Biochemist: A histidine sits on a loop of our target, an N-acetyltransferase from Yersiniaceae, and an 88-residue minibinder starts out against it.

The target: MSEAAVRVRRAQAEDYPQILALQHANVRDNLSPAERRQGFIVSALDNAQLTRINQALGVLVAVQDERVIGFVCLSPTHFTPRPPVVDTLLQVKNRHYFRNKPMSTQRLFLYGPVCVDHGWRGKGVLKQLYQGVQTFTRDRYDSGIAFIDNSNPHSLAAHVDGLGMTDIAGFTCNNRGYQMVAFAAG

The starting binder: MKLTLDEIIKIIAFLISERFGDIKFSESELKKLMKAAKNGDKKKFIKLIKKIINKQKGLSENKKFSPDQIAAMDELFEQVKEANKYLR

Structure prediction before any mutation:
Amino acid sequence: MSEAAVRVRRAQAEDYPQILALQHANVRDNLSPAERRQGFIVSALDNAQLTRINQALGVLVAVQDERVIGFVCLSPTHFTPRPPVVDTLLQVKNRHYFRNKPMSTQRLFLYGPVCVDHGWRGKGVLKQLYQGVQTFTRDRYDSGIAFIDNSNPHSLAAHVDGLGMTDIAGFTCNNRGYQMVAFAAG
Amino acid sequence: MKLTLDEIIKIIAFLISERFGDIKFSESELKKLMKAAKNGDKKKFIKLIKKIINKQKGLSENKKFSPDQIAAMDELFEQVKEANKYLR
Repeated sequence: MSEAAVRVRRAQAEDYPQILALQHANVRDNLSPAERRQGFIVSALDNAQLTRINQALGVLVAVQDERVIGFVCLSPTHFTPRPPVVDTLLQVKNRHYFRNKPMSTQRLFLYGPVCVDHGWRGKGVLKQLYQGVQTFTRDRYDSGIAFIDNSNPHSLAAHVDGLGMTDIAGFTCNNRGYQMVAFAAG
Repeated sequence: MKLTLDEIIKIIAFLISERFGDIKFSESELKKLMKAAKNGDKKKFIKLIKKIINKQKGLSENKKFSPDQIAAMDELFEQVKEANKYLR
């Protein structure tokens, strides 16, 4: 028998140590050498934030043999506190359409952060997480939105080319460029 | 694209439900909120929200709302104002 199947489910508190470890590994891999030398001060998730996000909307995990090999956080648009980039995203979406409807008139949620274990990349885990997100949100929401840093073209390609999300528009916040992407909840 | 009054009311009801849970606003109450937001009257909008929440929860009109709740009312005002731009 090959490896046990990957399952996607809502995170429980017992999953949080593995989620945090996975995020830490992926943050290091995404930093430039210059960013690593400067001791990057970007807020990383912690137990309290995971608890609040999971209570407010949800955290989903991809699990194989009791290991968390991927996760995604889902937040309501009113979730606080928010980083400035999220505030900018929410203002920018007011000027854009998705699927021929103004985004300001859709039931929206925020998608991200998302991480997949490096050893599991290219094996469909991101797609399974995405399908789980759509199932989890389809009854209450119309669309999800996210932002992807322009310095991360791999993530943009994975979400747009790989999952079929729509690249809506570029925007800037604090001299950094981002792409807003959107997708249907169901 | 333009939206009907009913479509806008459904979106407002969703936004309220997300922020305030089991509170049910009547269609008449939602229309009053829409009108206050269309007129740019944030003070009246927030007063209406507070009044309706306190009445349905059996709370005093003097109950203080947390900073997060006030921020949610501010954001709701802006979102309702934005949605009103698409009313037919």

Structural biologist: That is the target's His78, touched by binder residues Glu18 and Arg19. All the structures and binding effects here come from calculation, not experiment. Each step edits the parent, the best binder so far.

Biochemist: Are glutamine in place of Glu18 and alanine in place of Glu82 neutral for binding?

Structural biologist: No, they are predicted to be very detrimental. In the parent, Glu18 on helix 1 touches the target's His78 and hydrogen-bonds to its Tyr141, while Glu82 on helix 4 meets its Asn94. The variant has no reliable pose, so I can't separate the edits.

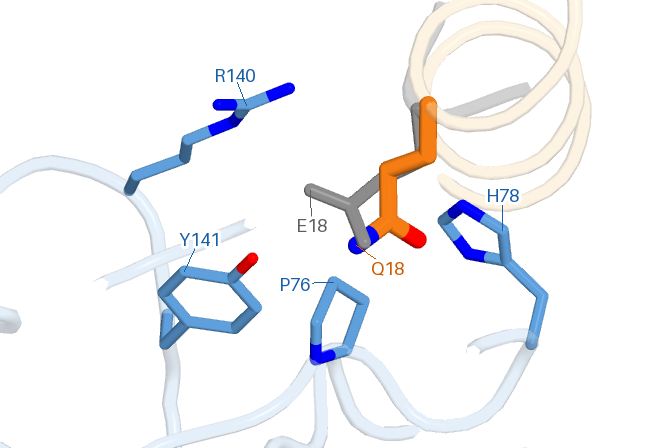
Glutamine in place of Glu18, overlaid on the parent's pose near His78 and Tyr141, with the old side chain gray, the new orange and target residues blue. Dashes in these pictures mark polar contacts in a single prediction; the text goes by what most predictions agree on, which may be fewer bonds.

Biochemist: What do methionine in place of Ile11 and histidine in place of Glu18 do to affinity?

Structural biologist: They lower it sharply in the prediction, again leaving the pose uncertain. Ile11, on helix 1, normally rests against the target's Thr105. Both failed steps remove Glu18's carboxylate, which may matter.

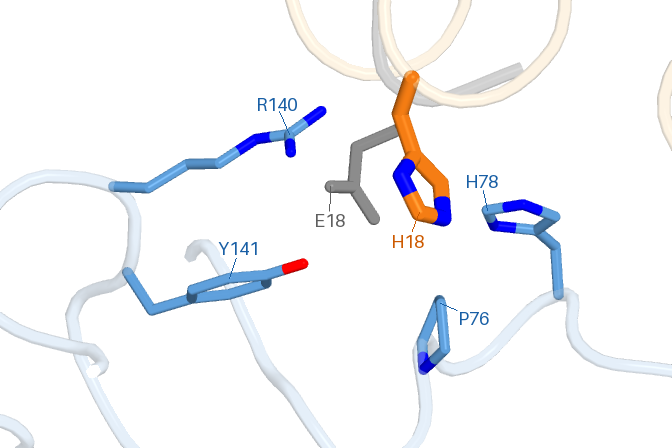
Histidine in place of Glu18, overlaid on the parent's pose near His78 and Tyr141.

Biochemist: What would you expect from tryptophan in place of both Phe14 and Glu18?

Structural biologist: Probably much weaker binding. The parent's Phe14 lies against the target's Arg107 and Tyr141. Two bulky rings a helical turn apart may not fit, though no trustworthy pose emerges to check.

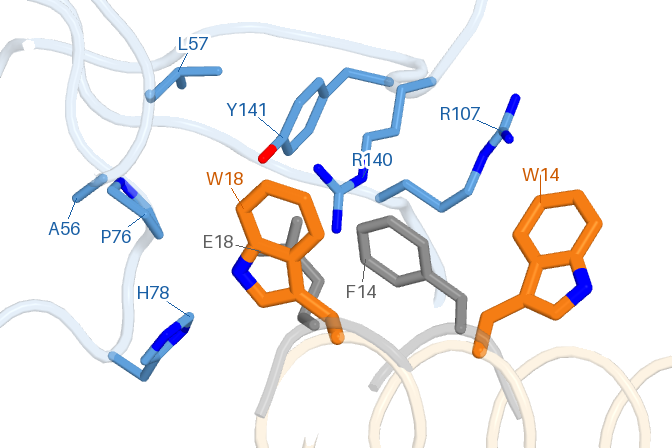
Tryptophans in place of Phe14 and Glu18, overlaid on the parent's pose near His78, Arg107 and Tyr141.

Biochemist: Are glutamate in place of Arg19 and histidine in place of Tyr86 neutral?

Structural biologist: No, they are predicted to be beneficial, and this becomes the parent. Arg19 only touched the target's His78; Glu19 also hydrogen-bonds to it, plausibly a better match for a ring that can donate a hydrogen bond. His86 gives up Tyr86's contacts with the target's Pro102 and Thr105. The pose shifts, and binder Asp68 gains a salt bridge to target Arg52, so the credit is hard to assign.

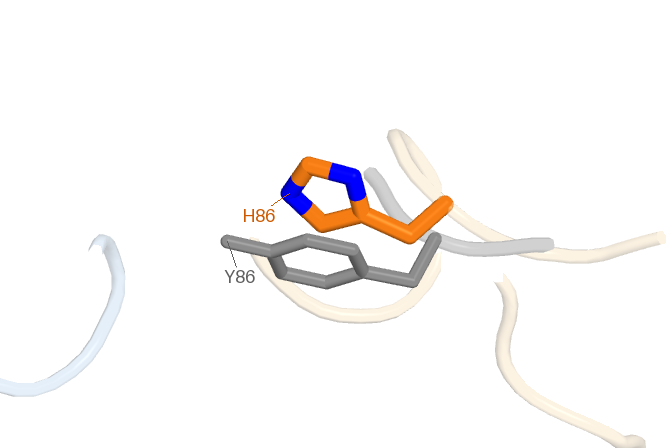
Histidine in place of Tyr86, with the old binder overlaid on the new pose and no target residue close enough to draw.

Biochemist: What do lysine in place of Leu3 and histidine in place of Pro67 do?

Structural biologist: They lower predicted affinity, so the parent stays. Leu3, in the opening loop, covers the target's Pro102 and Thr105, which Lys3 abandons, perhaps because a charged side chain prefers water. Either residue at 67 only grazes target Thr80. New salt bridges elsewhere don't compensate.

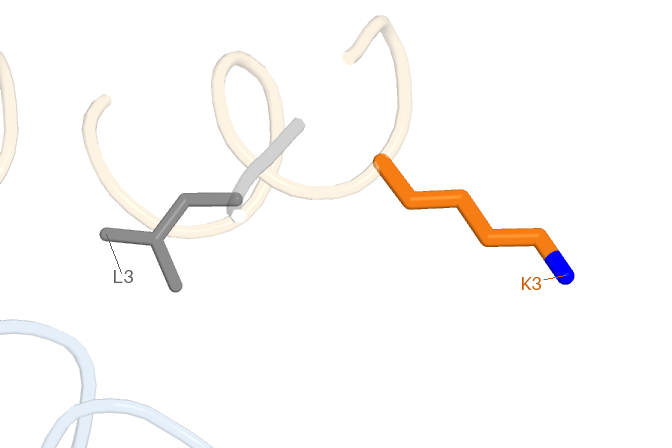
Lysine in place of Leu3, with the old binder overlaid on the new pose and no target residue close enough to draw.

Biochemist: And your expectation for tyrosine in place of Leu15 with asparagine in place of Glu75?

Structural biologist: Probably stronger binding, and both carry forward. Leu15 hardly reached the target's Thr77, whereas Tyr15 hydrogen-bonds to the target backbone at Gln106 and Leu108, something leucine's side chain cannot do. Asn75 trades Glu75's salt bridge with target Arg82 for a hydrogen bond, and still contacts Thr77 and His78. Binder His86 also settles against Pro102. I suspect the tyrosine, but neither edit appears alone.

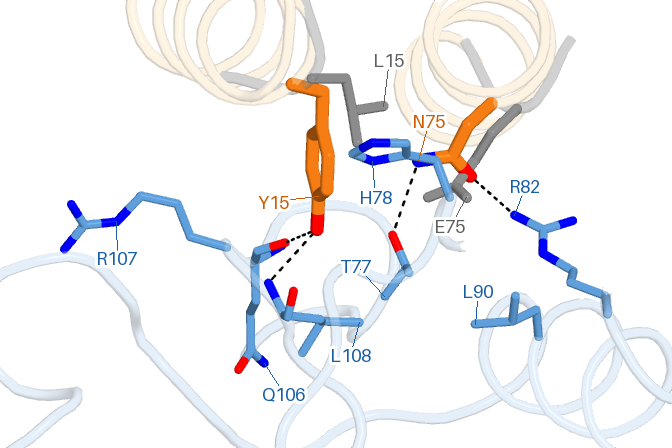
Tyrosine in place of Leu15 and asparagine in place of Glu75, with Thr77, His78, Arg82, Gln106 and Leu108.

Biochemist: Are leucine in place of Ile11 and glutamate in place of Asp68 neutral?

Structural biologist: No, the prediction is strongly detrimental. Leu11 keeps the contact with target Thr105. But Asp68, on helix 4, held the target's Arg52 by a salt bridge and Thr80 by a hydrogen bond, and Glu68 holds neither. Binder Tyr15 also loses its two backbone partners. The extra methylene may misplace the carboxylate.

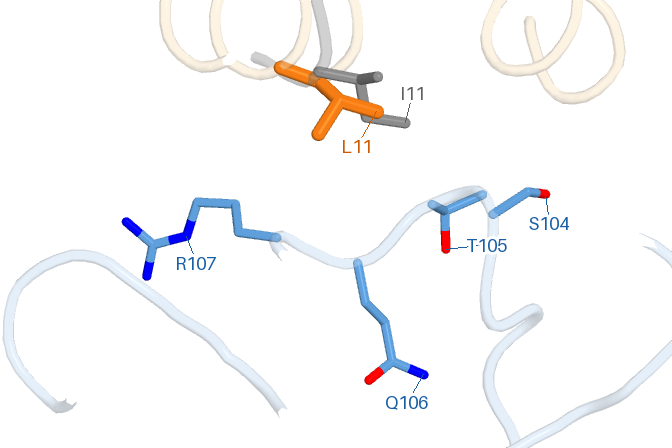
Leucine in place of Ile11, near Thr105 and Gln106.

Biochemist: What does leucine in place of Ile11 do alongside phenylalanine in place of Leu3?

Structural biologist: The pair raises predicted affinity and gives us a new parent. Phe3 stays on the target's Thr105, offering a broader nonpolar face, and Leu11 reaches Gln106 as well as Thr105. Since leucine is acceptable here, Glu68 looks the likelier cause of the previous loss.

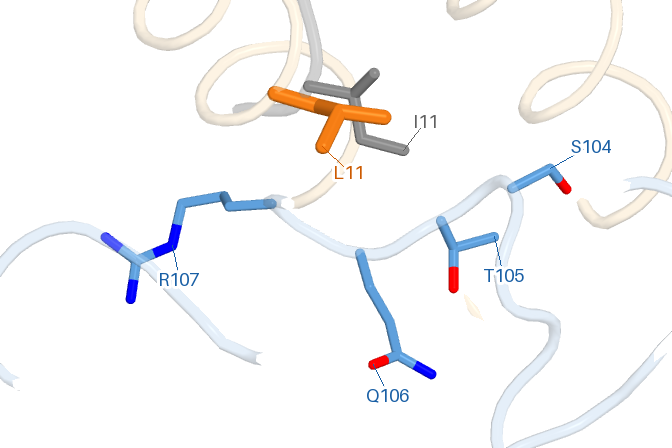
Leucine in place of Ile11, with Ser104, Thr105, Gln106 and Arg107.

Biochemist: What would you expect from proline in place of Ser60 and glutamate in place of Asp68?

Structural biologist: Probably a large weakening. Loop position 60 makes no lasting target contact either way. Glu68 merely touches the target's Thr80, without Asp68's hydrogen bond or its bridge to Arg52. Again, the same charge on a longer arm seems a poor substitute.

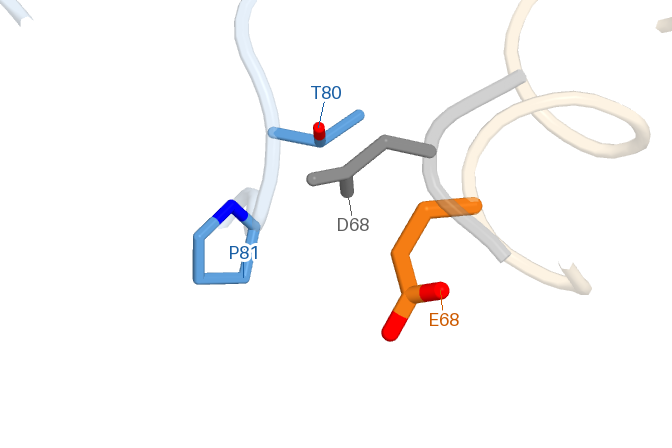
Glutamate in place of Asp68 near Thr80 and Pro81, with the old binder overlaid on the new pose.

Biochemist: Are tryptophan in place of Phe14 and glutamine in place of Glu18 neutral?

Structural biologist: No, they are modelled as highly detrimental. The binder docks differently: Trp14 leaves the target's Arg107 and Tyr141 for Ser43, Arg82 and Pro83, while Gln18 leaves His78 and Tyr141 for Pro84 and Asn174. The original pair may help fix the orientation.

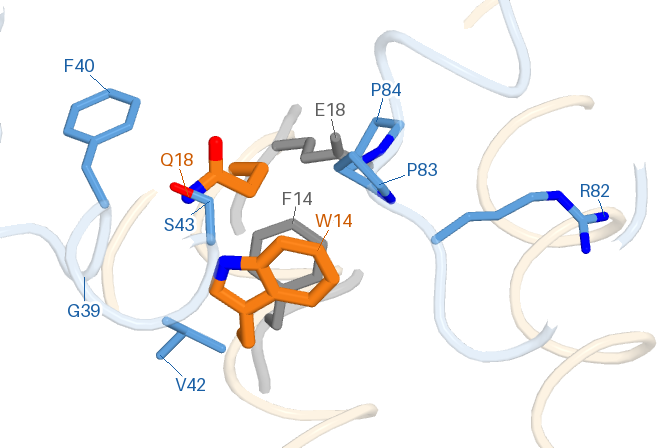
Tryptophan in place of Phe14 and glutamine in place of Glu18 near Ser43, Arg82, Pro83 and Pro84, with the old binder overlaid on the new pose.

Biochemist: What do asparagine in place of Gln56 and isoleucine in place of Leu76 do?

Structural biologist: They lower computed affinity greatly. Neither original residue steadily touches the target, nor does Asn56, on helix 3. Ile76 gains a contact with target His78, but binder Leu11 and Tyr15 lose theirs with Gln106. These small changes don't readily explain so large a drop.

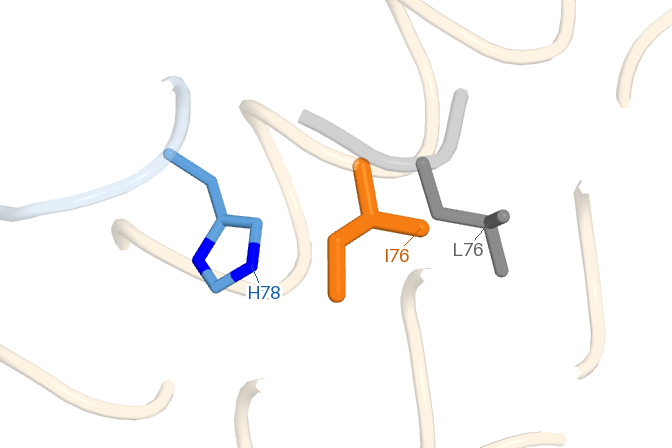
Isoleucine in place of Leu76, beside His78.

Biochemist: Your expectation for serine in place of Asp68 and isoleucine in place of Ala72?

Structural biologist: Probably far weaker binding. Ser68 touches the target's Thr80, but the hydrogen bond and the Arg52 salt bridge are gone. Ile72 meets target His78 as alanine did, yet binder Ala71 loses that ring and Asn75 loses its bond to Thr77, which suggests crowding.

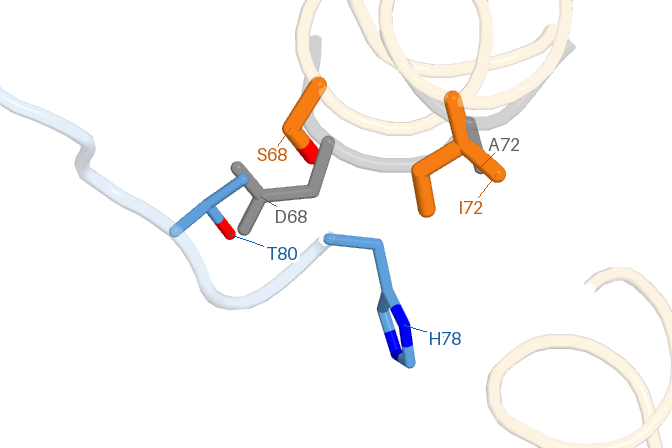
Serine in place of Asp68 and isoleucine in place of Ala72 near His78 and Thr80, with the old binder overlaid on the new pose.

Biochemist: Are alanine in place of Glu78 and aspartate in place of Glu82 neutral?

Structural biologist: No, they are predicted to hurt badly. The binder's position 78 stays clear of the target. Asp82 keeps the contact with target Asn94 and adds Ser104, while binder His86 loses a hydrogen bond it has in the parent to that serine. That hardly accounts for the size of the loss.

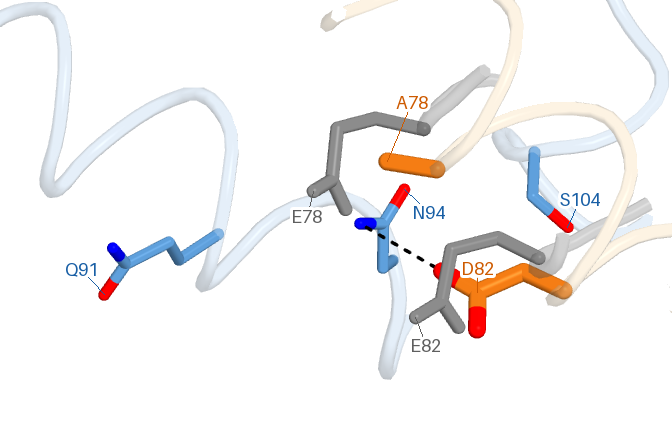
Aspartate in place of Glu82 and alanine in place of Glu78, near Gln91, Asn94 and Ser104.

Biochemist: What do tryptophan in place of Leu11 and histidine in place of Ala72 do?

Structural biologist: They cut predicted affinity steeply and leave no dependable pose. Leu11 fits against the target's Thr105 and Gln106, and Ala72 against His78. Either larger ring could be too much for its space.

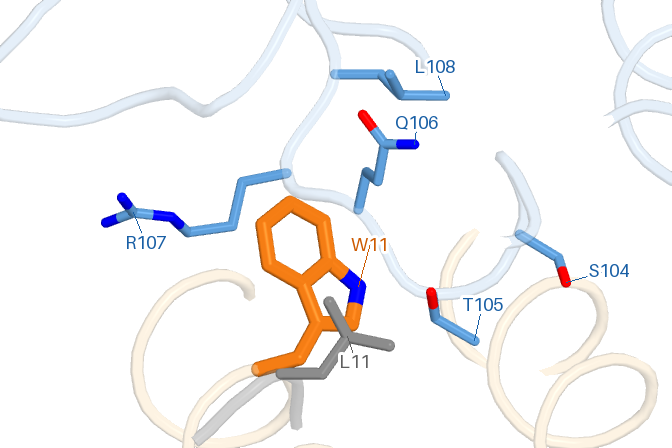
Tryptophan in place of Leu11, overlaid on the parent's pose near Thr105 and Gln106.

Biochemist: What would you expect from leucine in place of Phe14 and glutamine in place of Glu19?

Structural biologist: Probably a severe weakening, with a different pose. Leu14 moves from the target's Arg107 and Tyr141 to Pro83 and Pro84, and Gln19 loses His78 altogether. With tryptophan also faring poorly, position 14 may need a flat ring of phenylalanine's size.

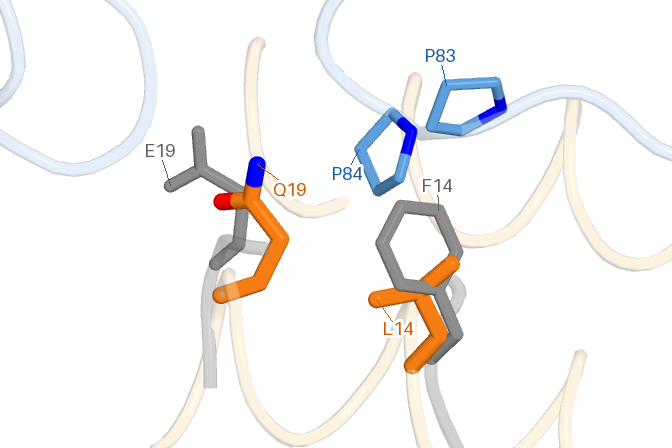
Leucine in place of Phe14 and glutamine in place of Glu19 near Pro83 and Pro84, with the old binder overlaid on the new pose.

Biochemist: Are glutamine in place of Tyr15 and serine in place of Ala71 neutral?

Structural biologist: No, they are computed to be very detrimental. Ser71 keeps touching target His78 and adds a hydrogen bond to its backbone. Gln15, however, loses Tyr15's bonds to the target's Gln106 and Leu108 and its contact with Arg107. Glutamine probably lacks the necessary reach and rigidity.

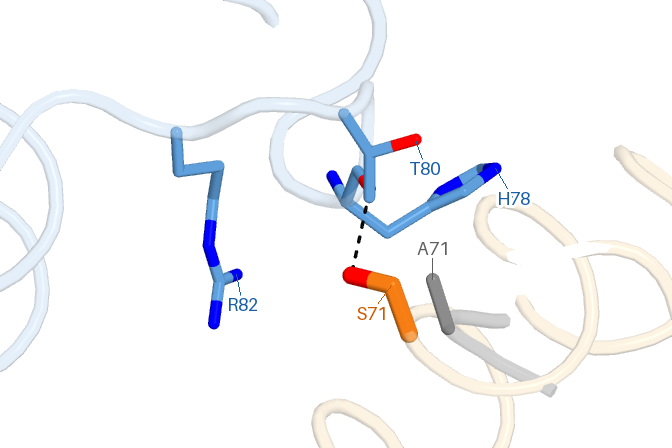
Serine in place of Ala71, with His78, Thr80 and Arg82.

Biochemist: What do phenylalanine in place of Leu11 and serine in place of Glu18 do?

Structural biologist: They lower modelled affinity greatly, and the binder lands differently. Phe11 swaps the target's Thr105 and Gln106 for Pro81 and Arg82; Ser18 swaps His78 and Tyr141 for Pro84 and Asn174. Every replacement of Glu18 has accompanied a lost or altered pose, though always with a second edit.

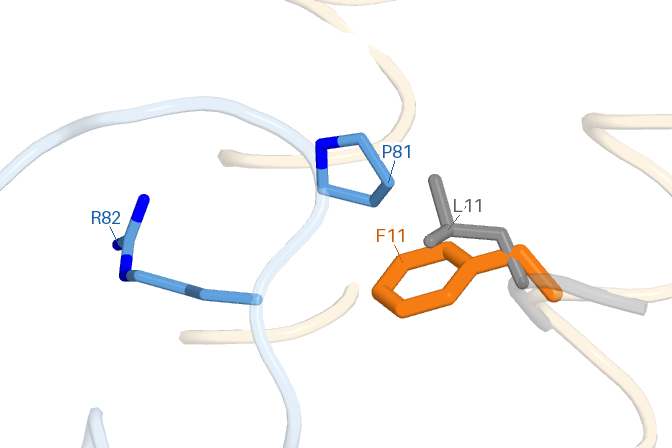
Phenylalanine in place of Leu11 near Pro81 and Arg82, with the old binder overlaid on the new pose.

Biochemist: And your expectation for tyrosine in place of Glu19 with proline in place of the binder's Glu78?

Structural biologist: Probably much weaker binding, with no convincing pose. Tyrosine removes the carboxylate bonded to the target's His78. Binder Glu78 has no stable target contact, but proline there could disrupt helix 4.

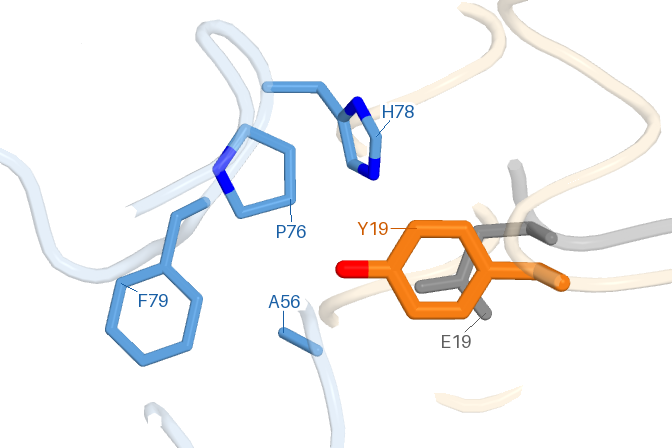
Tyrosine in place of Glu19, overlaid on the parent's pose near Pro76, His78 and Phe79.

Biochemist: Which design comes out best?

Structural biologist: The parent carrying Phe3, Leu11, Tyr15, Glu19, Asn75 and His86. It is predicted to bind far better than the start, with a confidently modelled interface.

Its sequence: MKFTLDEIIKLIAFYISEEFGDIKFSESELKKLMKAAKNGDKKKFIKLIKKIINKQKGLSENKKFSPDQIAAMDNLFEQVKEANKHLR

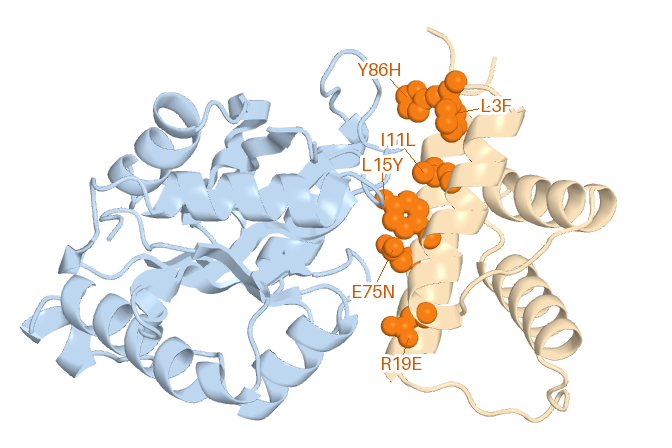
The final complex, with the target pale blue, the binder pale orange and side chains that differ from the start as orange spheres.

Biochemist: So what does this target want from a binder?

Structural biologist: The predictions favor surrounding its His78 with acidic Glu18 and Glu19, small Ala71 and Ala72, and polar Asn75, which also bonds to target Thr77. They favor a short acid, Asp68, for the target's Arg52 and Thr80, and Phe14's ring against its Arg107 and Tyr141. Binder Tyr15 reaches the target backbone at Gln106 and Leu108, while nonpolar Phe3 and Leu11 cover Thr105, with His86 bonding to neighboring Ser104.

Because the edits came in pairs, the warnings are inferences: avoid replacing Glu18 or Glu19, resizing Phe14 or Asp68, losing Tyr15, putting a positive charge at 3, or adding bulk at 11 and 72.